Side-chain variants of a nanobody against a MarR family regulator

The starting design is a 122-residue nanobody (VHH) modelled against a bacterial DNA-binding transcriptional regulator of the MarR family. Its CDR1 and CDR2 loops rest on helices of the target, while CDR3 meets the end of a helix and the loop that follows. All structures and outcomes here are computational predictions, untested by experiment.

Target sequence: MREEQDRAEHRLLGSDLAADPAFLLARARAVTSGAANARLAPLDLKVRSLSVLWLAGQDLEPTQRELSEFLGLDPSQVVALVDELQRRGLVERRPDERDRRSRIIVATAGGRELLEQGLTAVREAGDVSFANLTDRERKTLAELLTKVAFG

Starting nanobody: QVQLQESGGGLVQPGGSLRLSCAASGFNVELYTMSWVRQAPGEGREWVSAIMSLNGVEYYADSVKGRFTIARDNVKNTLYLLMDSLKSDDTAVYYCARAIIRKGRLIGRQIWGQGTQVTVSS

Residues are numbered sequentially along each chain, not by an antibody scheme. In CDR1, Glu30 forms a salt bridge with target Arg123, and Leu31 lies against target Leu119 and Thr120. CDR2 reaches from target Trp54 and Arg123 to the helix bearing Lys139. In CDR3, Ile100, Ile107 and Arg109 cover the target stretch from Gln58 to Leu60. Each trial mutates the working design, the best nanobody so far, and is compared with it.

Trial 1 puts tyrosine in place of Leu54, a CDR2 residue that touches target Trp54 and Arg123. The variant is expected to be a weaker binder. Tyrosine keeps only the Arg123 contact, and binder Val57 loses touch with target Lys139. The larger ring may fit this spot less well than leucine.

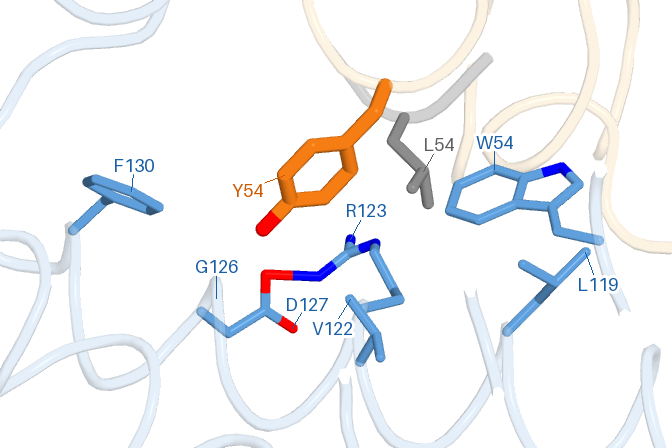
Tyrosine (orange) in place of Leu54 (gray), with target residues including Trp54 and Arg123 in blue. Throughout, dashed lines are the polar contacts of just the one model drawn; the text follows the consensus of the predictions, so the two can differ.

Trial 2 tests glutamine in place of Gly56, which grazes target Lys139 from CDR2. A weaker binder is expected. Glutamine finds no lasting partner, and the salt bridge between binder Glu58 and target Lys139 disappears. The loop may depend on the backbone freedom of glycine.

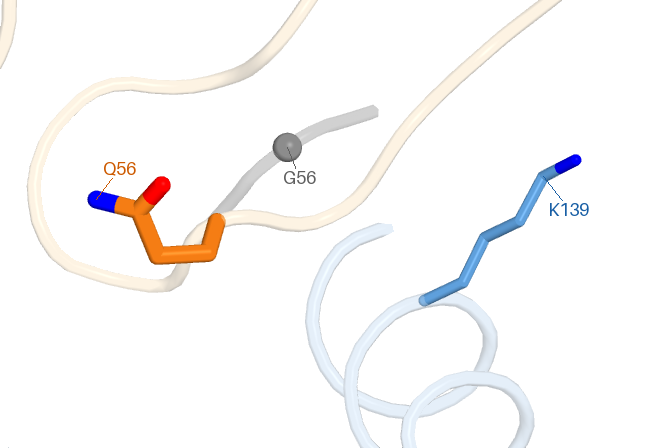
Glutamine in place of Gly56, with target Lys139.

Trial 3 combines tyrosine in place of Glu30, arginine in place of Val57 and glutamate in place of Arg109. Glu30 and Arg109 form salt bridges with target Arg123 and Asp59, respectively, while Val57 rests against target Lys139 and Glu143. This combination is expected to be a far weaker binder. It has no reliable placement on the target. Removing those charge pairs and setting like charges beside Asp59 and Lys139 could explain this, although no single mutation can be blamed.

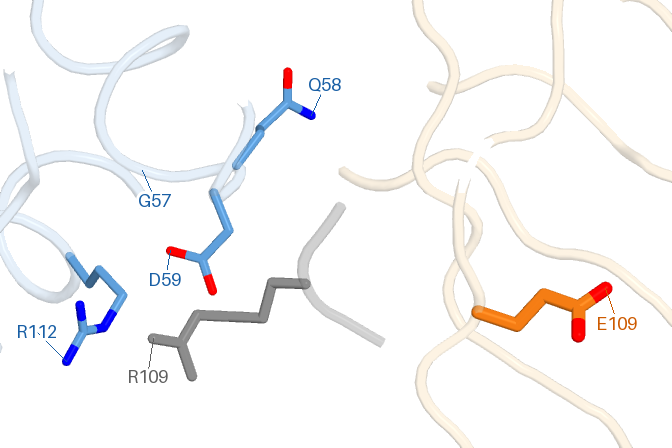
Glutamate in place of Arg109, overlaid on the working design's pose near target Gln58, Asp59 and Arg112.

Trial 4 introduces isoleucine in place of Val57, asparagine in place of Ile100 and lysine in place of Arg105. Val57 touches target Lys139 and Glu143, Ile100 touches target Gln58 and Leu60, and Arg105 in CDR3 has no consistent partner. The result is expected to bind about as well, and is not kept. Ile57 retains the Lys139 contact, and Asn100 only brushes Gln58. Binder Glu58 trades its salt bridge with Lys139 for a backbone hydrogen bond, while binder Leu54 and Tyr59 gain contacts with target Leu119 and Lys139, respectively. Gains and losses may cancel.

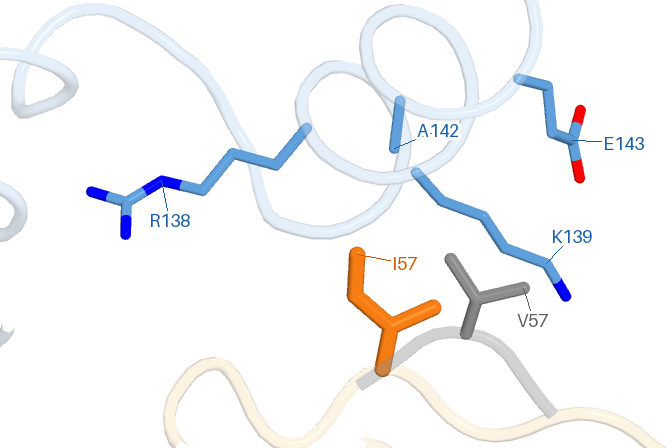
Isoleucine in place of Val57, with target Arg138, Lys139, Ala142 and Glu143.

Trial 5 has leucine in place of Asn55, threonine in place of Val57 and glutamine in place of Arg109. In CDR2, Asn55 touches target Ala142, and Val57 touches target Lys139 and Glu143. Arg109 pairs with target Asp59, close to the like charge of target Arg112. The variant is expected to be a stronger binder and becomes the working design. Leu55 lies against target Arg138 and Lys139, while Thr57 makes little contact. Gln109 keeps a backbone hydrogen bond to target Gln58 and touches Asp59 without a salt bridge. Binder Tyr32 gains contact with target Glu116, and binder Glu58 loses its salt bridge. Leucine may suit the nonpolar stems of Arg138 and Lys139, but this trial cannot separate the mutations.

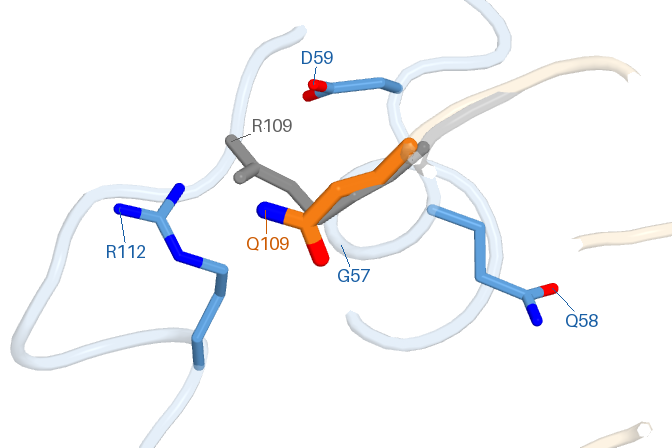
Glutamine in place of Arg109, with target Gln58, Asp59 and Arg112.

Trial 6 puts tyrosine in place of Leu55, which rests on target Arg138 and Lys139. This is expected to give a weaker binder. Tyrosine instead touches target Gly126 and hydrogen-bonds to the backbone of target Val122, which apparently does not make up for the lost packing.

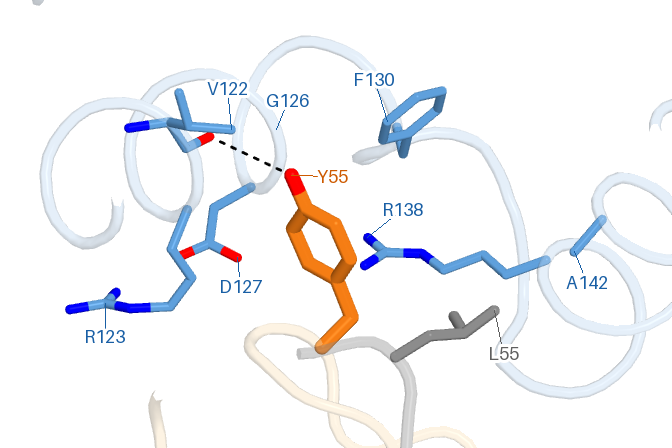
Tyrosine in place of Leu55, with target residues including Val122, Gly126 and Arg138.

Trial 7 tests glutamate in place of Leu55, beside the same two basic target residues. The expectation is a far weaker binder. No dependable pose emerges, despite the apparent match of charges. The position probably rewards nonpolar packing, and a carboxylate is costly to remove from water.

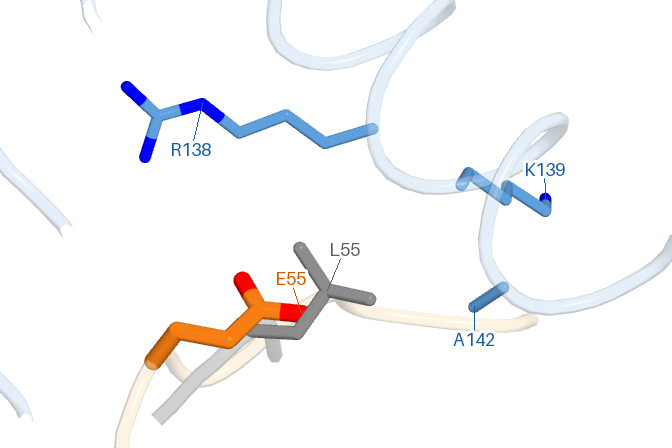
Glutamate in place of Leu55, with target Arg138, Lys139 and Ala142.

Trial 8 combines arginine in place of Glu30 with serine in place of both Tyr32 and Gly56. Glu30 pairs with target Arg123, Tyr32 in CDR1 hydrogen-bonds to target Glu116 and lies against it and Leu119, and Gly56 skims target Lys139. The variant is expected to be a far weaker binder. Its position on the target is uncertain. Repulsion from Arg123, loss of the aromatic ring and a less flexible CDR2 could each contribute.

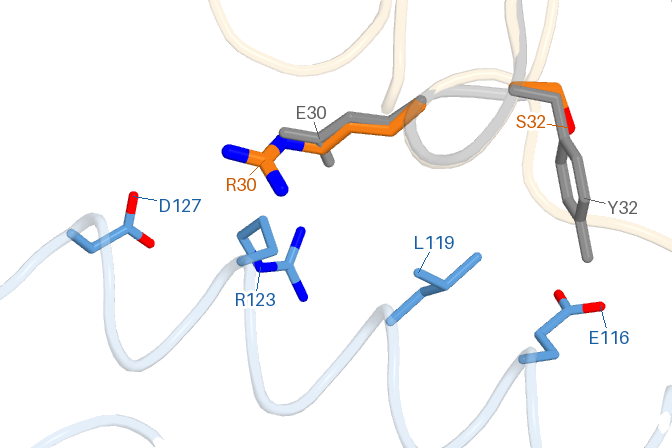
Arginine in place of Glu30 and serine in place of Tyr32, overlaid on the working design's pose near target Glu116, Leu119 and Arg123.

Trial 9 has threonine in place of Ile100, which contacts target Gln58 and Leu60. Predicted binding is essentially unchanged, and isoleucine stays. Threonine keeps the Leu60 contact and hydrogen-bonds to Gln58, perhaps offsetting its smaller nonpolar surface.

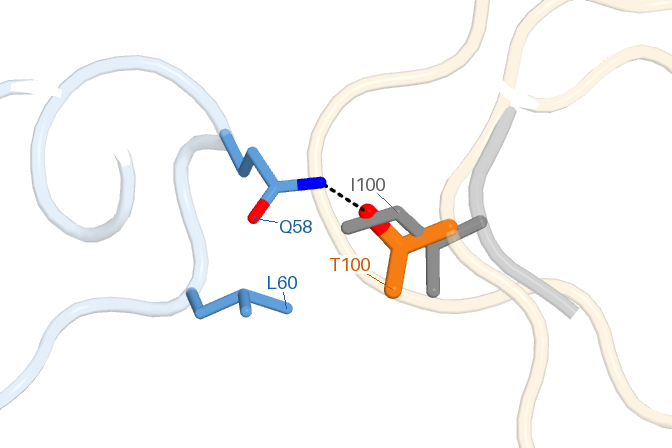
Threonine in place of Ile100, with target Gln58 and Leu60.

Trial 10 puts glycine in place of Leu31, which in the working design sits against target Glu116, Leu119 and Thr120. A far weaker binder is expected. The nanobody can no longer be placed with confidence, suggesting that the leucine side chain anchors CDR1 on this helix.

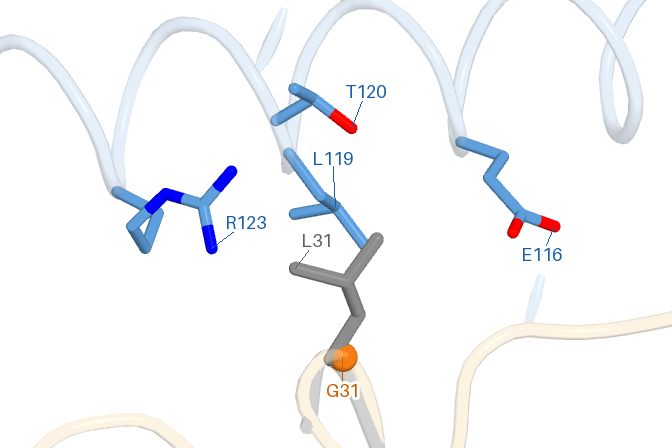
Glycine in place of Leu31, overlaid on the working design's pose near target Glu116, Leu119 and Thr120.

Trial 11 tests serine in place of Leu31, on the same helical patch. It too is expected to be a far weaker binder, again without a trustworthy pose. Because serine lacks glycine's unusual flexibility, lost hydrophobic bulk is the likelier common cause.

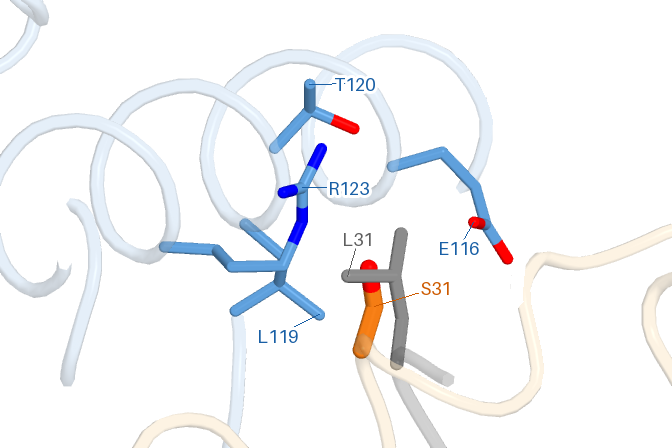
Serine in place of Leu31, with target Glu116, Leu119, Thr120 and Arg123.

Trial 12 brings together phenylalanine in place of Leu31, serine in place of Leu55 and arginine in place of Gln109. Leu31 touches target Glu116, Leu119 and Thr120; Leu55 touches target Arg138 and Lys139; and Gln109 meets target Gln58 and Asp59. The combination is expected to be a far weaker binder. The pose shifts: Phe31 misses Thr120, Ser55 has no stable contact, and Arg109 touches Asp59 without the backbone bond to Gln58. Binder Tyr32 and Ile100 also part from target Glu116 and Gln58, respectively. A bulky ring at 31, lost packing at 55, or both may displace the nanobody.

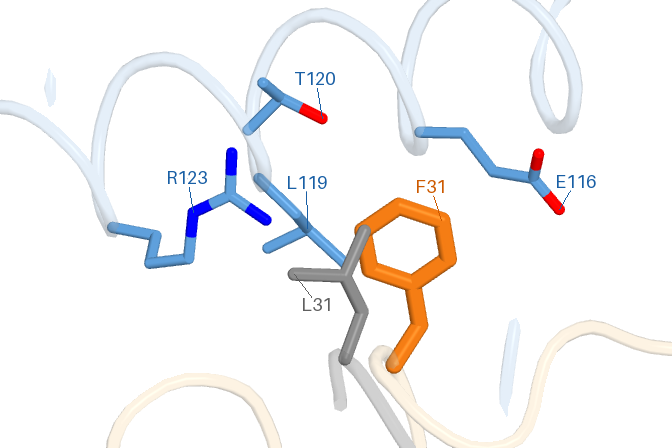
Phenylalanine in place of Leu31, with target Glu116, Leu119, Thr120 and Arg123.

Trial 13 has only arginine in place of Gln109, which touches target Asp59 and shares a backbone hydrogen bond with target Gln58. This variant is expected to be a stronger binder and is carried forward. Arginine keeps that bond, contacts Gln58 and target Arg112, and restores the salt bridge to Asp59, which seems to outweigh repulsion from Arg112. The gain in trial 5 therefore appears to come from positions 55 and 57 taken together, and the loss in trial 12 from positions 31 and 55.

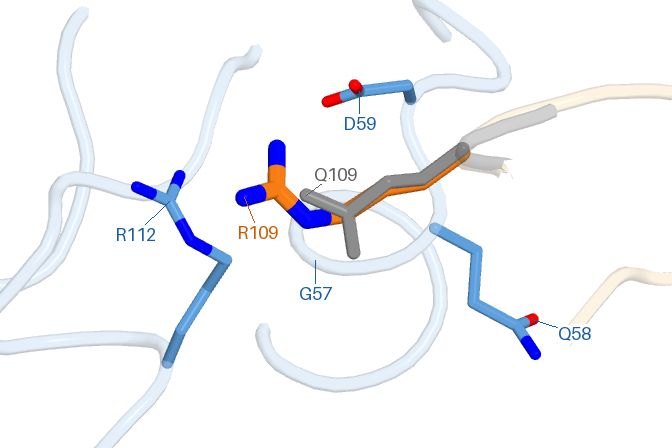
Arginine in place of Gln109, with target Gln58, Asp59 and Arg112.

Trial 14 puts proline in place of Ile100, which lies against target Gln58 and Leu60. A stronger binder is expected, and the mutation joins the working design. Proline touches only Gln58, so the contacts do not explain the gain. Its ring may hold CDR3 in a favorable shape.

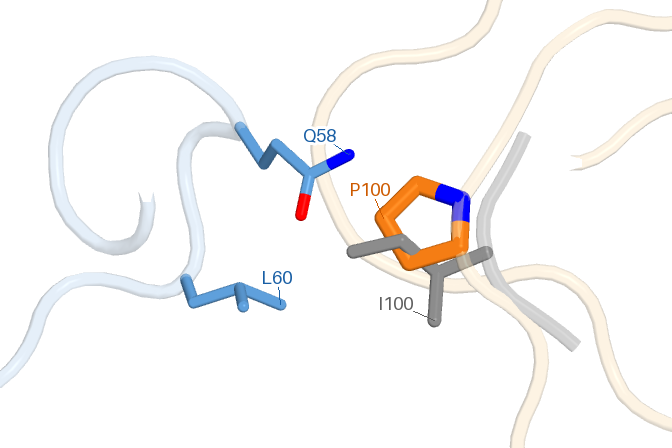
Proline in place of Ile100, with target Gln58 and Leu60.

Trial 15 tests asparagine in place of Pro100, which rests on target Gln58. The variant is expected to be a weaker binder. Asparagine hydrogen-bonds to Gln58 and binder Leu55 regains contact with target Lys139, but binder Tyr32 loses its packing against target Glu116. Backbone restraint may matter more here than an added hydrogen bond.

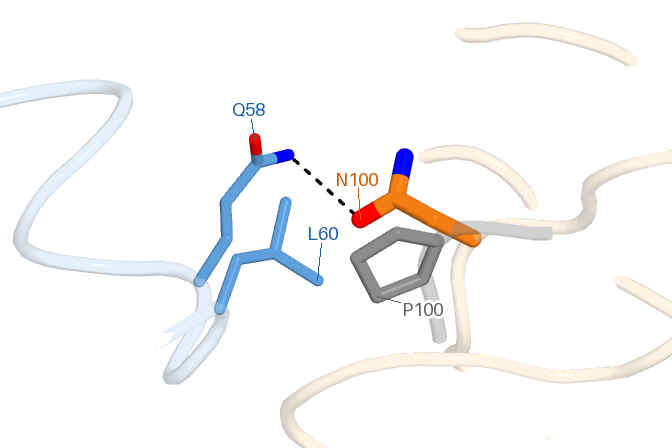
Asparagine in place of Pro100, with target Gln58 and Leu60.

Trial 16 has phenylalanine in place of Tyr32, which hydrogen-bonds to target Glu116 and touches both it and Leu119. It is expected to be a comparable binder, and tyrosine is retained. Phenylalanine keeps only the Leu119 contact, suggesting that the hydroxyl adds little.

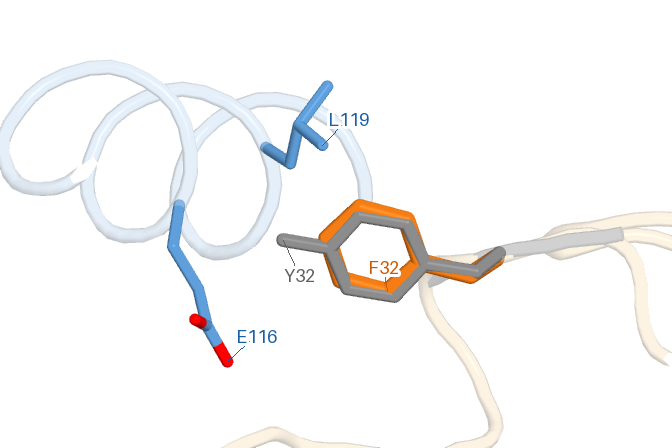
Phenylalanine in place of Tyr32, with target Glu116 and Leu119.

The best design overall comes from trial 14, with leucine in place of Asn55, threonine in place of Val57 and proline in place of Ile100. It is expected to be a far stronger binder than the start, and its interface is predicted with confidence.

Final nanobody: QVQLQESGGGLVQPGGSLRLSCAASGFNVELYTMSWVRQAPGEGREWVSAIMSLLGTEYYADSVKGRFTIARDNVKNTLYLLMDSLKSDDTAVYYCARAPIRKGRLIGRQIWGQGTQVTVSS

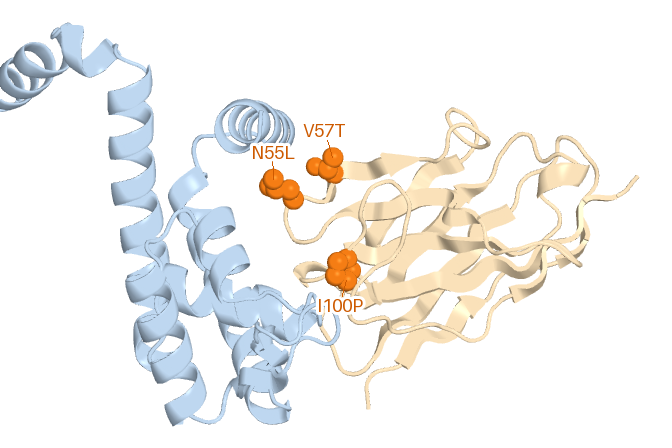
The final complex, with the target pale blue, the nanobody pale orange and side chains that differ from the start as orange spheres.

Against this target, the predictions favor a CDR1 with leucine at 31 on target Leu119 and Thr120, flanked by an aromatic ring at 32 and probably an acid at 30 for target Arg123, though that acid is only changed in combination. In CDR2 they favor leucines at 54 and 55, against target Arg123 and Arg138, followed by glycine at 56. In CDR3 they favor proline at 100 beside target Gln58 and arginine at 109 paired with target Asp59; binder Ile107 covers target Leu60 but is never varied. They disfavor small residues at 31, tyrosine at 54 or 55, glutamate at 55 and glutamine at 56, and they warn less directly against reversing the charges at 30 and 109.